Q: The target is the flagellar secretion chaperone FliS from a Nitrospirota bacterium.

Target sequence: MLSYTTATQAYRTMEATTSHPLDLVIMLYDGAVGFMSKARAAIDSGNIADKSRYLSKSVAIIEELLKSLNPDVDSEVTANLQELYLYLMKELTEINLTSDAERLDRAVRIVTTLRDAWKEVRAQEKNRTTVSSP

Starting minibinder: MSELEKLKELIESAIKGGEISKEDFSKIIEEAKKYVANNKEDPKEFLAILLFLLFMAKELGDDELEDELEDVILAFYKSLRKENGSII

A: All structures and binding outcomes here are computed, and none is measured.

Q: The binder's Glu70 rests against the target's Gly31 and Phe35. Would E70Y hurt how this binder sticks?

A: No, it is predicted to help. Tyr70 keeps those contacts and adds the target's Asp30. Glycine leaves room on a helix surface, and an aromatic ring probably fills that space beside Phe35 better than a carboxylate does. This variant becomes the parent, the design that further substitutions build on.

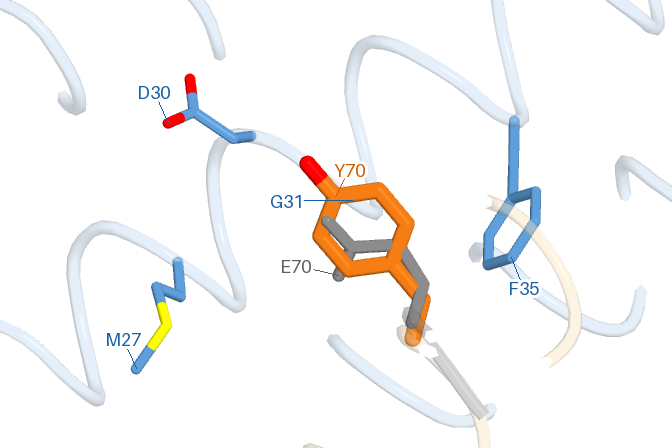
E70Y beside target Asp30, Gly31 and Phe35, with the old side chain gray, the new one orange and target residues blue. Here and below, any dashes link polar atoms that lie close in one sampled model; the description keeps to bonds found in a majority of the models.

Q: On the target, binder Gly18 grazes Tyr4, the Lys44 backbone hydrogen-bonds to Ser19, Glu59 touches Leu2, and Leu74 sits against Leu28, Ala60, Ile61 and Glu64. Is G18E+K44I+E59I+L74A an upgrade?

A: No, a large predicted downgrade, so the parent stays. No reliable bound arrangement emerges, leaving no new contacts to read. Shrinking Leu74 may leave a hydrophobic hollow unfilled, but the other substitutions could also be responsible.

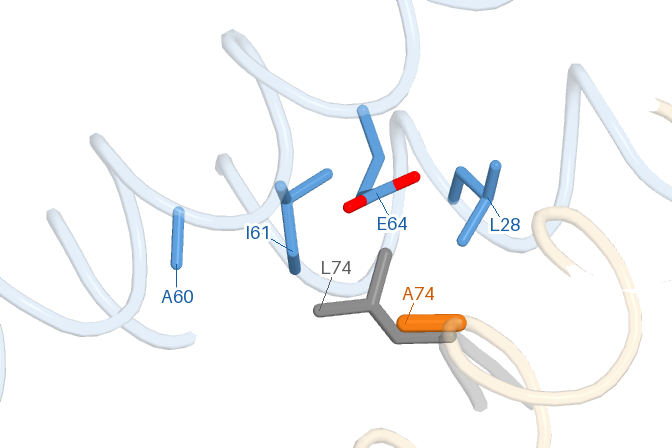
L74A with target Leu28, Ala60, Ile61 and Glu64.

Q: Binder Asp63 lies against target Lys38. Would D63E make the binder better?

A: Probably not; predicted binding looks unchanged, and the parent is kept. Glu63 still touches Lys38, so the longer side chain seems to offer the same charge to the same partner for no extra return.

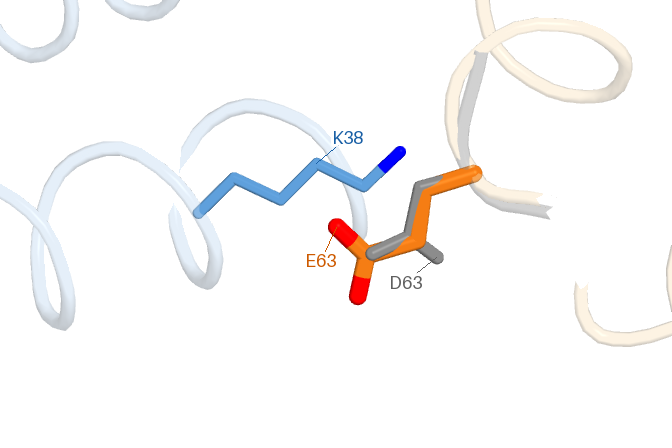
D63E with target Lys38.

Q: Binder Ala48 touches target Met14, and binder Ser86 touches target Asn70. Would A48N+S86P likely compromise the hold on the target?

A: Unlikely; the modelled hold stays about the same, and neither substitution is kept. Asn48 retains Met14 and hydrogen-bonds to the target's Ser19 and Thr17 backbone, while Pro86 adds target Pro71. Binder Lys78 loses its salt bridge to target Glu64, which may offset these additions.

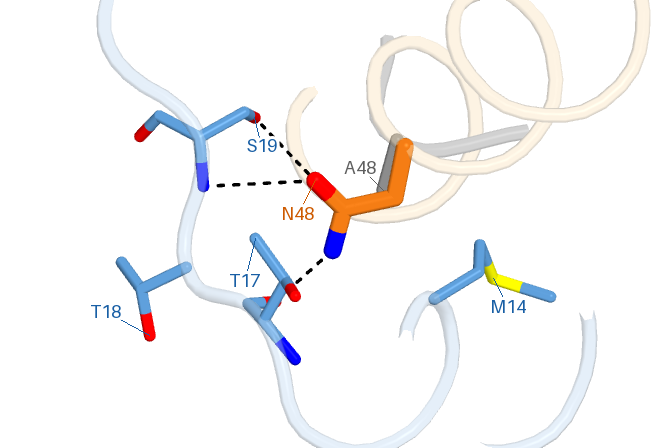
A48N with target Met14, Thr17 and Ser19.

Q: I only have budget for variants that improve binding. Does D63Q, replacing the binder aspartate next to target Lys38, qualify?

A: It doesn't; predicted binding is flat, so the parent stands. Gln63 hydrogen-bonds to Lys38. With aspartate, glutamate and glutamine performing alike, a negative charge here appears optional.

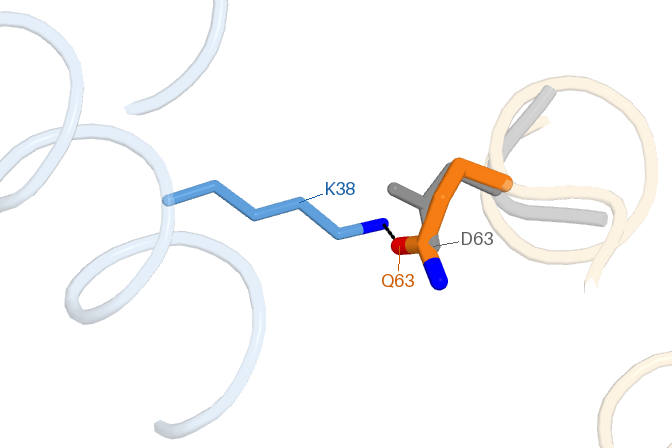
D63Q with target Lys38.

Q: Binder Ile11 touches target Tyr11, and binder Phe52 covers target Ala10, Tyr11 and Met14. The binder's Lys44 bonds to Ser19 through its backbone, and its Leu74 fills the patch around target Ile61. Label I11F+K44F+F52I+L74F as gain, loss or neutral.

A: Loss, and a large one in the prediction; the variant is dropped. Binder Phe11 and Phe74 keep the old partners, and Phe44 adds target Pro21. Ile52 no longer reaches Ala10, and binder Ile15 loses target Thr8. A poorer fit along the target's first helix is plausible, though these modest changes do not fully explain the drop.

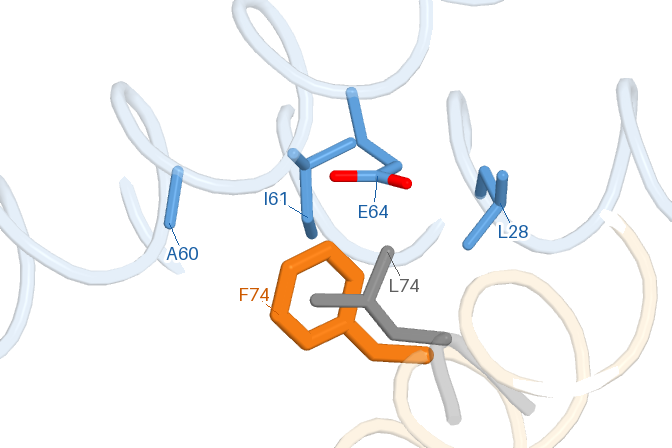
L74F with target Leu28, Ala60, Ile61 and Glu64.

Q: On the target, binder Ile15 touches Tyr4, Thr8 and Tyr11, Ile73 touches Met27 and Leu28, Leu74 lies by Ile61, and Lys78 pairs with Glu64. Would I15F+I73V+L74F+K78E hurt binding?

A: No, likely no real effect, and the parent remains. Val73 and Phe74 keep the same partners, Phe15 touches target Tyr4 and Ala7, and Glu78 puts a like charge beside Glu64. That salt bridge thus seems dispensable, and Phe74 alone is unlikely to explain the previous loss.

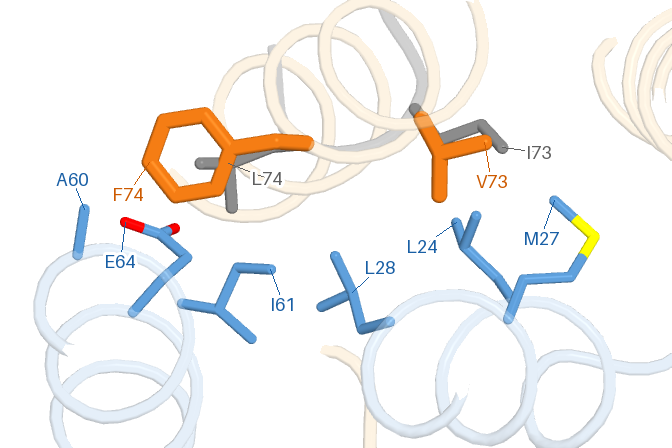
L74F and I73V with target Met27, Leu28, Ile61 and Glu64.

Q: Binder Lys8 grazes target Tyr11, binder Ile11 rests on it, and binder Ser86 touches target Asn70. Binder Tyr77 spans target Leu24, Leu28, Glu64 and Leu65 and hydrogen-bonds to Ser68. Is K8I+I11N+Y77L+S86K an upgrade?

A: No, it is predicted to be a steep downgrade and is discarded. The binder shifts on the target. Ile8 has no stable partner, Asn11 hardly reaches Tyr11, and Leu77 keeps only Leu28, though Lys86 forms a salt bridge with target Asp72. Losing nonpolar cover on Tyr11 may matter, but no substitution is tested alone.

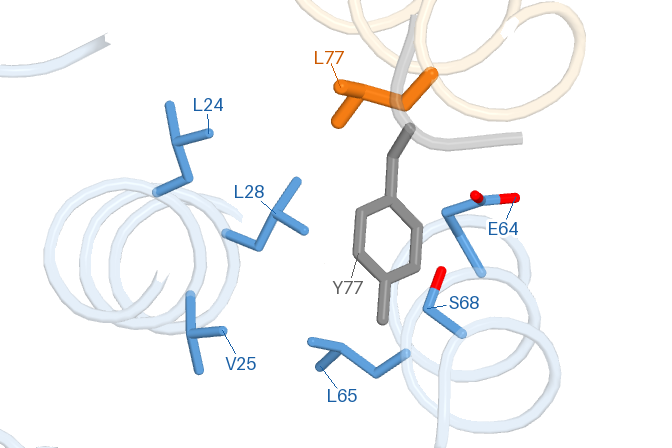
Y77L with target Leu24, Leu28, Glu64 and Ser68.

Q: The binder's Lys44 has its backbone bond to target Ser19, and its Tyr77 stretches from target Leu24 to Ser68. Would K44V+Y77T make the binder better?

A: Probably not; modelled binding looks unchanged, so neither is adopted. Val44 simply rests on Ser19, and Thr77 touches only target Leu24 and Glu64. Despite its many contacts, the tyrosine appears replaceable.

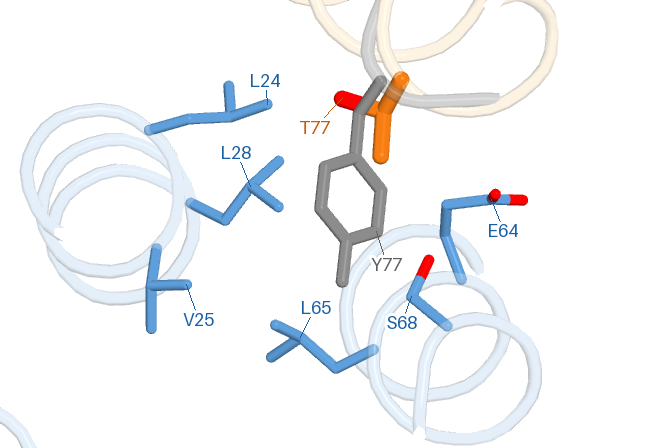
Y77T with target Leu24, Leu28, Glu64 and Ser68.

Q: On the target, binder Gly18 brushes Tyr4, Leu47 touches Ser19, Leu24 and Met27, and Leu74 lies by Ile61. Binder Arg81 forms a salt bridge with Glu64 and touches Lys67 and Ser68. Would G18W+L47Y+L74F+R81D likely compromise the hold?

A: Yes, it is predicted to weaken, and the parent stays. Trp18 rests on Tyr4 and Phe74 keeps leucine's partners. Tyr47 trades Met27 for target His20 and Pro21, while Asp81 has no lasting contact. Losing arginine's reach and charge is a plausible cause, as is the bulk at 47.

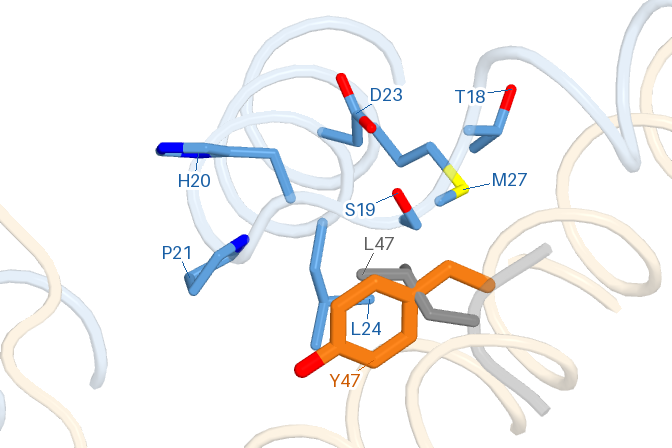
L47Y with target Ser19, His20, Pro21, Leu24 and Met27.

Q: Binder Ala48 touches target Met14, and binder Tyr77 covers the area from target Leu24 to Ser68. On my budget for improvements only, does A48N+Y77A qualify?

A: It qualifies; predicted binding goes up, making this the new parent. Asn48 hydrogen-bonds to target Ser19 and the backbone of Thr17 and Ser19. Ala77 touches just Leu24 and Leu28, and binder Ile87 now reaches target Val25 and Ser68. Removing the ring may let the binder's tail settle in. Asn48 gave no gain alongside Pro86, and Ala77 is untested alone, so the credit belongs to the pair.

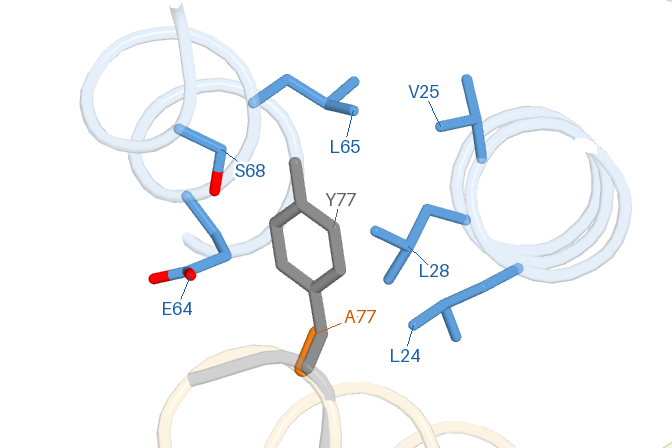
Y77A with target Leu24, Val25, Leu28 and Ser68.

Q: On the target, binder Leu47 touches Ser19, Leu24 and Met27, Leu51 touches Asp23 and Met27, Phe55 touches Ala10, and Ala77 touches Leu24 and Leu28. Label L47Q+L51K+F55E+A77Y as gain, loss or neutral.

A: Neutral by prediction, so the parent is unchanged. Gln47 hydrogen-bonds to the target's His20 backbone, Lys51 keeps Met27, Glu55 loses steady contact, and Tyr77 regains its old partners. This face of the binder seems to tolerate polar residues, although gains and losses could be cancelling.

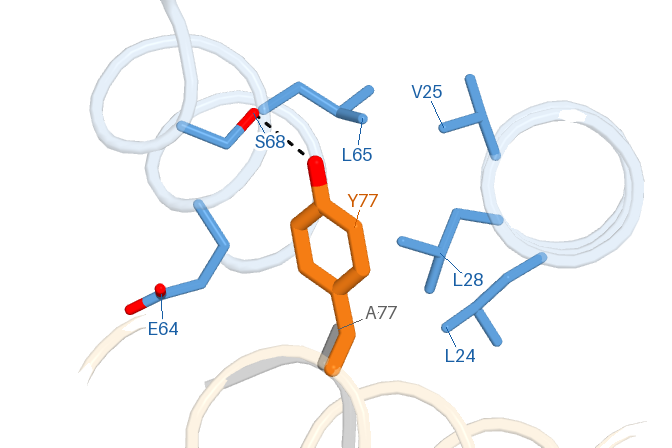
A77Y with target Leu24, Leu28, Glu64 and Ser68.

Q: On the target, binder Leu47 touches Ser19, Leu24 and Met27, Met56 touches Leu2 and Ala7, Asp63 touches Lys38, and Ile88 touches Val25. Would L47Q+M56E+D63E+I88V hurt binding?

A: No, it should actually help, and this becomes the parent. Gln47 keeps Leu24 and hydrogen-bonds to Ser19 and the His20 backbone. Glu56 retains Ala7, Glu63 adds a backbone hydrogen bond to Lys38, and Val88 moves to target Pro21. Binder Glu12 also gains a salt bridge with target Arg12. An amide plausibly suits the target's polar loop, but Gln47 also appeared in a neutral variant and D63E alone was flat, so no single cause is established.

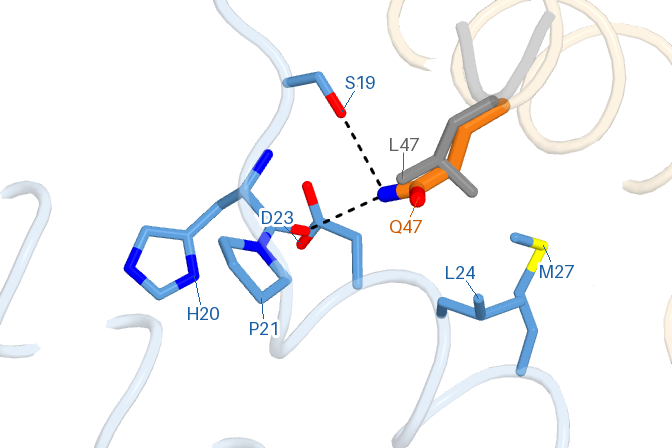
L47Q with target Ser19, His20 and Leu24.

Q: On the target, binder Lys8 skims Tyr11, Gln47 bonds to Ser19 and His20, Glu63 meets Lys38, and Ile73 touches Met27 and Leu28. Is K8Y+Q47H+E63Q+I73M an upgrade?

A: No, a major predicted downgrade, and it is set aside. His47 gives up the loop hydrogen bonds and lies against target Asp23, Leu24 and Met27. Tyr8 rests on Tyr11, which binder Ile11 no longer touches. Gln63 bonds to Lys38, and Met73 adds Leu24. Glutamine at 63 was harmless earlier, so suspicion falls on the other substitutions.

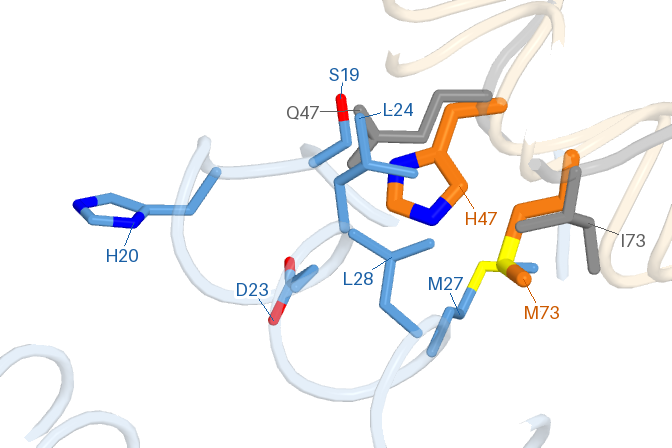
Q47H and I73M with target Ser19, His20, Leu24, Met27 and Leu28.

Q: On the target, binder Leu51 touches Asp23 and Met27, Glu63 meets Lys38, Ile87 touches Leu24 and Ser68, and Val88 touches Pro21. Would L51R+E63R+I87M+V88I make the binder better?

A: Probably not; the prediction looks unchanged, and the parent is retained. Arg51 forms a salt bridge with Asp23 but also nears target Lys126, so attraction and repulsion may balance. Arg63 keeps the Lys38 contacts despite its reversed charge. Met87 and Ile88 add backbone hydrogen bonds to target Ser68 and Asn70, without evident benefit.

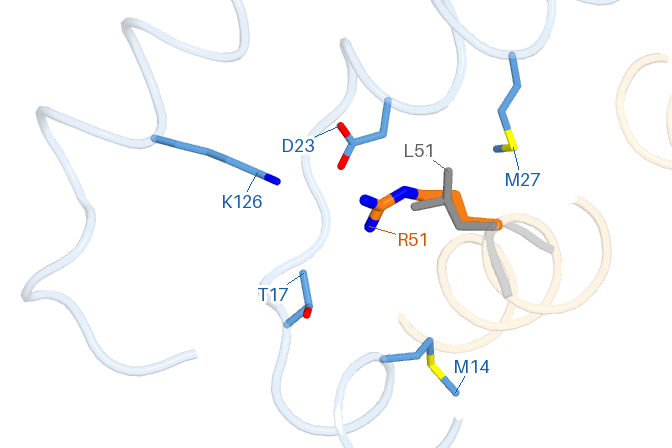
L51R with target Asp23, Met27 and Lys126.

Q: Binder Leu80 only just reaches target Leu24. Would L80M likely compromise the hold?

A: Unlikely; the hold is expected to stay the same, and leucine is kept. Met80 makes no consistent contact, suggesting that this position contributes little directly.

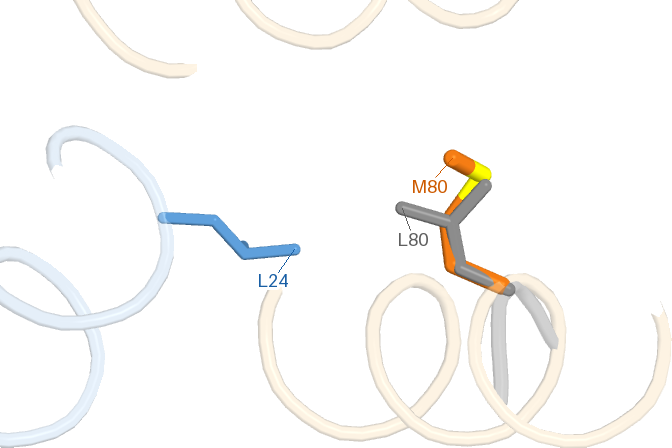
L80M with target Leu24.

Q: Binder Ile15 sits against target Ala7, Thr8 and Tyr11. With budget only for improvements, does I15L qualify?

A: It doesn't; computed binding is flat, so the parent stays. Leu15 touches the same residues, and the patch probably accepts either shape of nonpolar side chain.

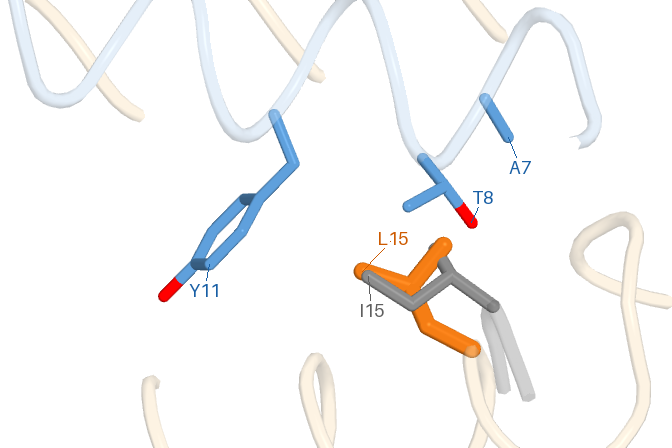
I15L with target Ala7, Thr8 and Tyr11.

Q: Which design is best overall?

A: The one carrying L47Q+A48N+M56E+D63E+E70Y+Y77A+I88V. It is predicted to bind far better than the start, with a confidently modelled interface.

Final sequence: MSELEKLKELIESAIKGGEISKEDFSKIIEEAKKYVANNKEDPKEFQNILLFLLFEAKELGDEELEDELYDVILAFAKSLRKENGSIV

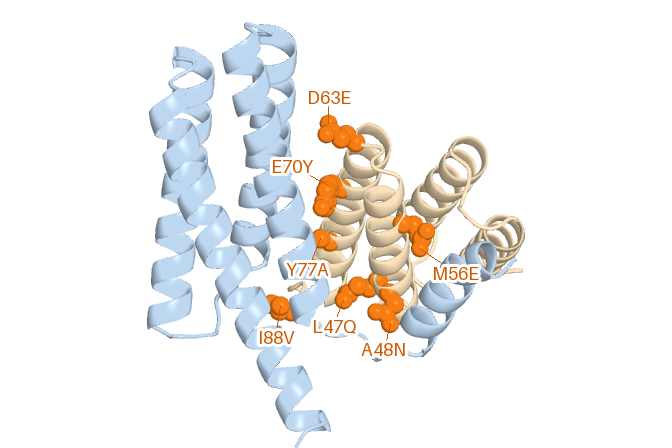
The final complex, with the target pale blue, the binder pale orange and side chains that differ from the start as orange spheres.

Q: What does this target want from a binder?

A: The predictions favor an aromatic ring at binder position 70, over target Gly31 and Phe35, the only gain traced to a single substitution. They also favor nonpolar cover elsewhere: binder Ile73 and Leu74 on the surface formed by target Met27, Leu28 and Ile61, and binder Ile11, Ile15 and Phe52 along the target's first helix.

As parts of combinations, they favor amides at binder 47 and 48 to hydrogen-bond with the target's Thr17 to His20 loop, and a small residue at 77 with the binder's tail lying close by. Binder Asp67, Asp71 and Arg81 form salt bridges with target Lys38, Lys57 and Glu64, though none is tested alone. Binder positions 63 and 80 look permissive.

The predictions argue for caution with rings at binder 47, alanine at 74, aspartate at 81 and disruption around target Tyr11. Each appears only in variants with several substitutions, so individual blame remains uncertain.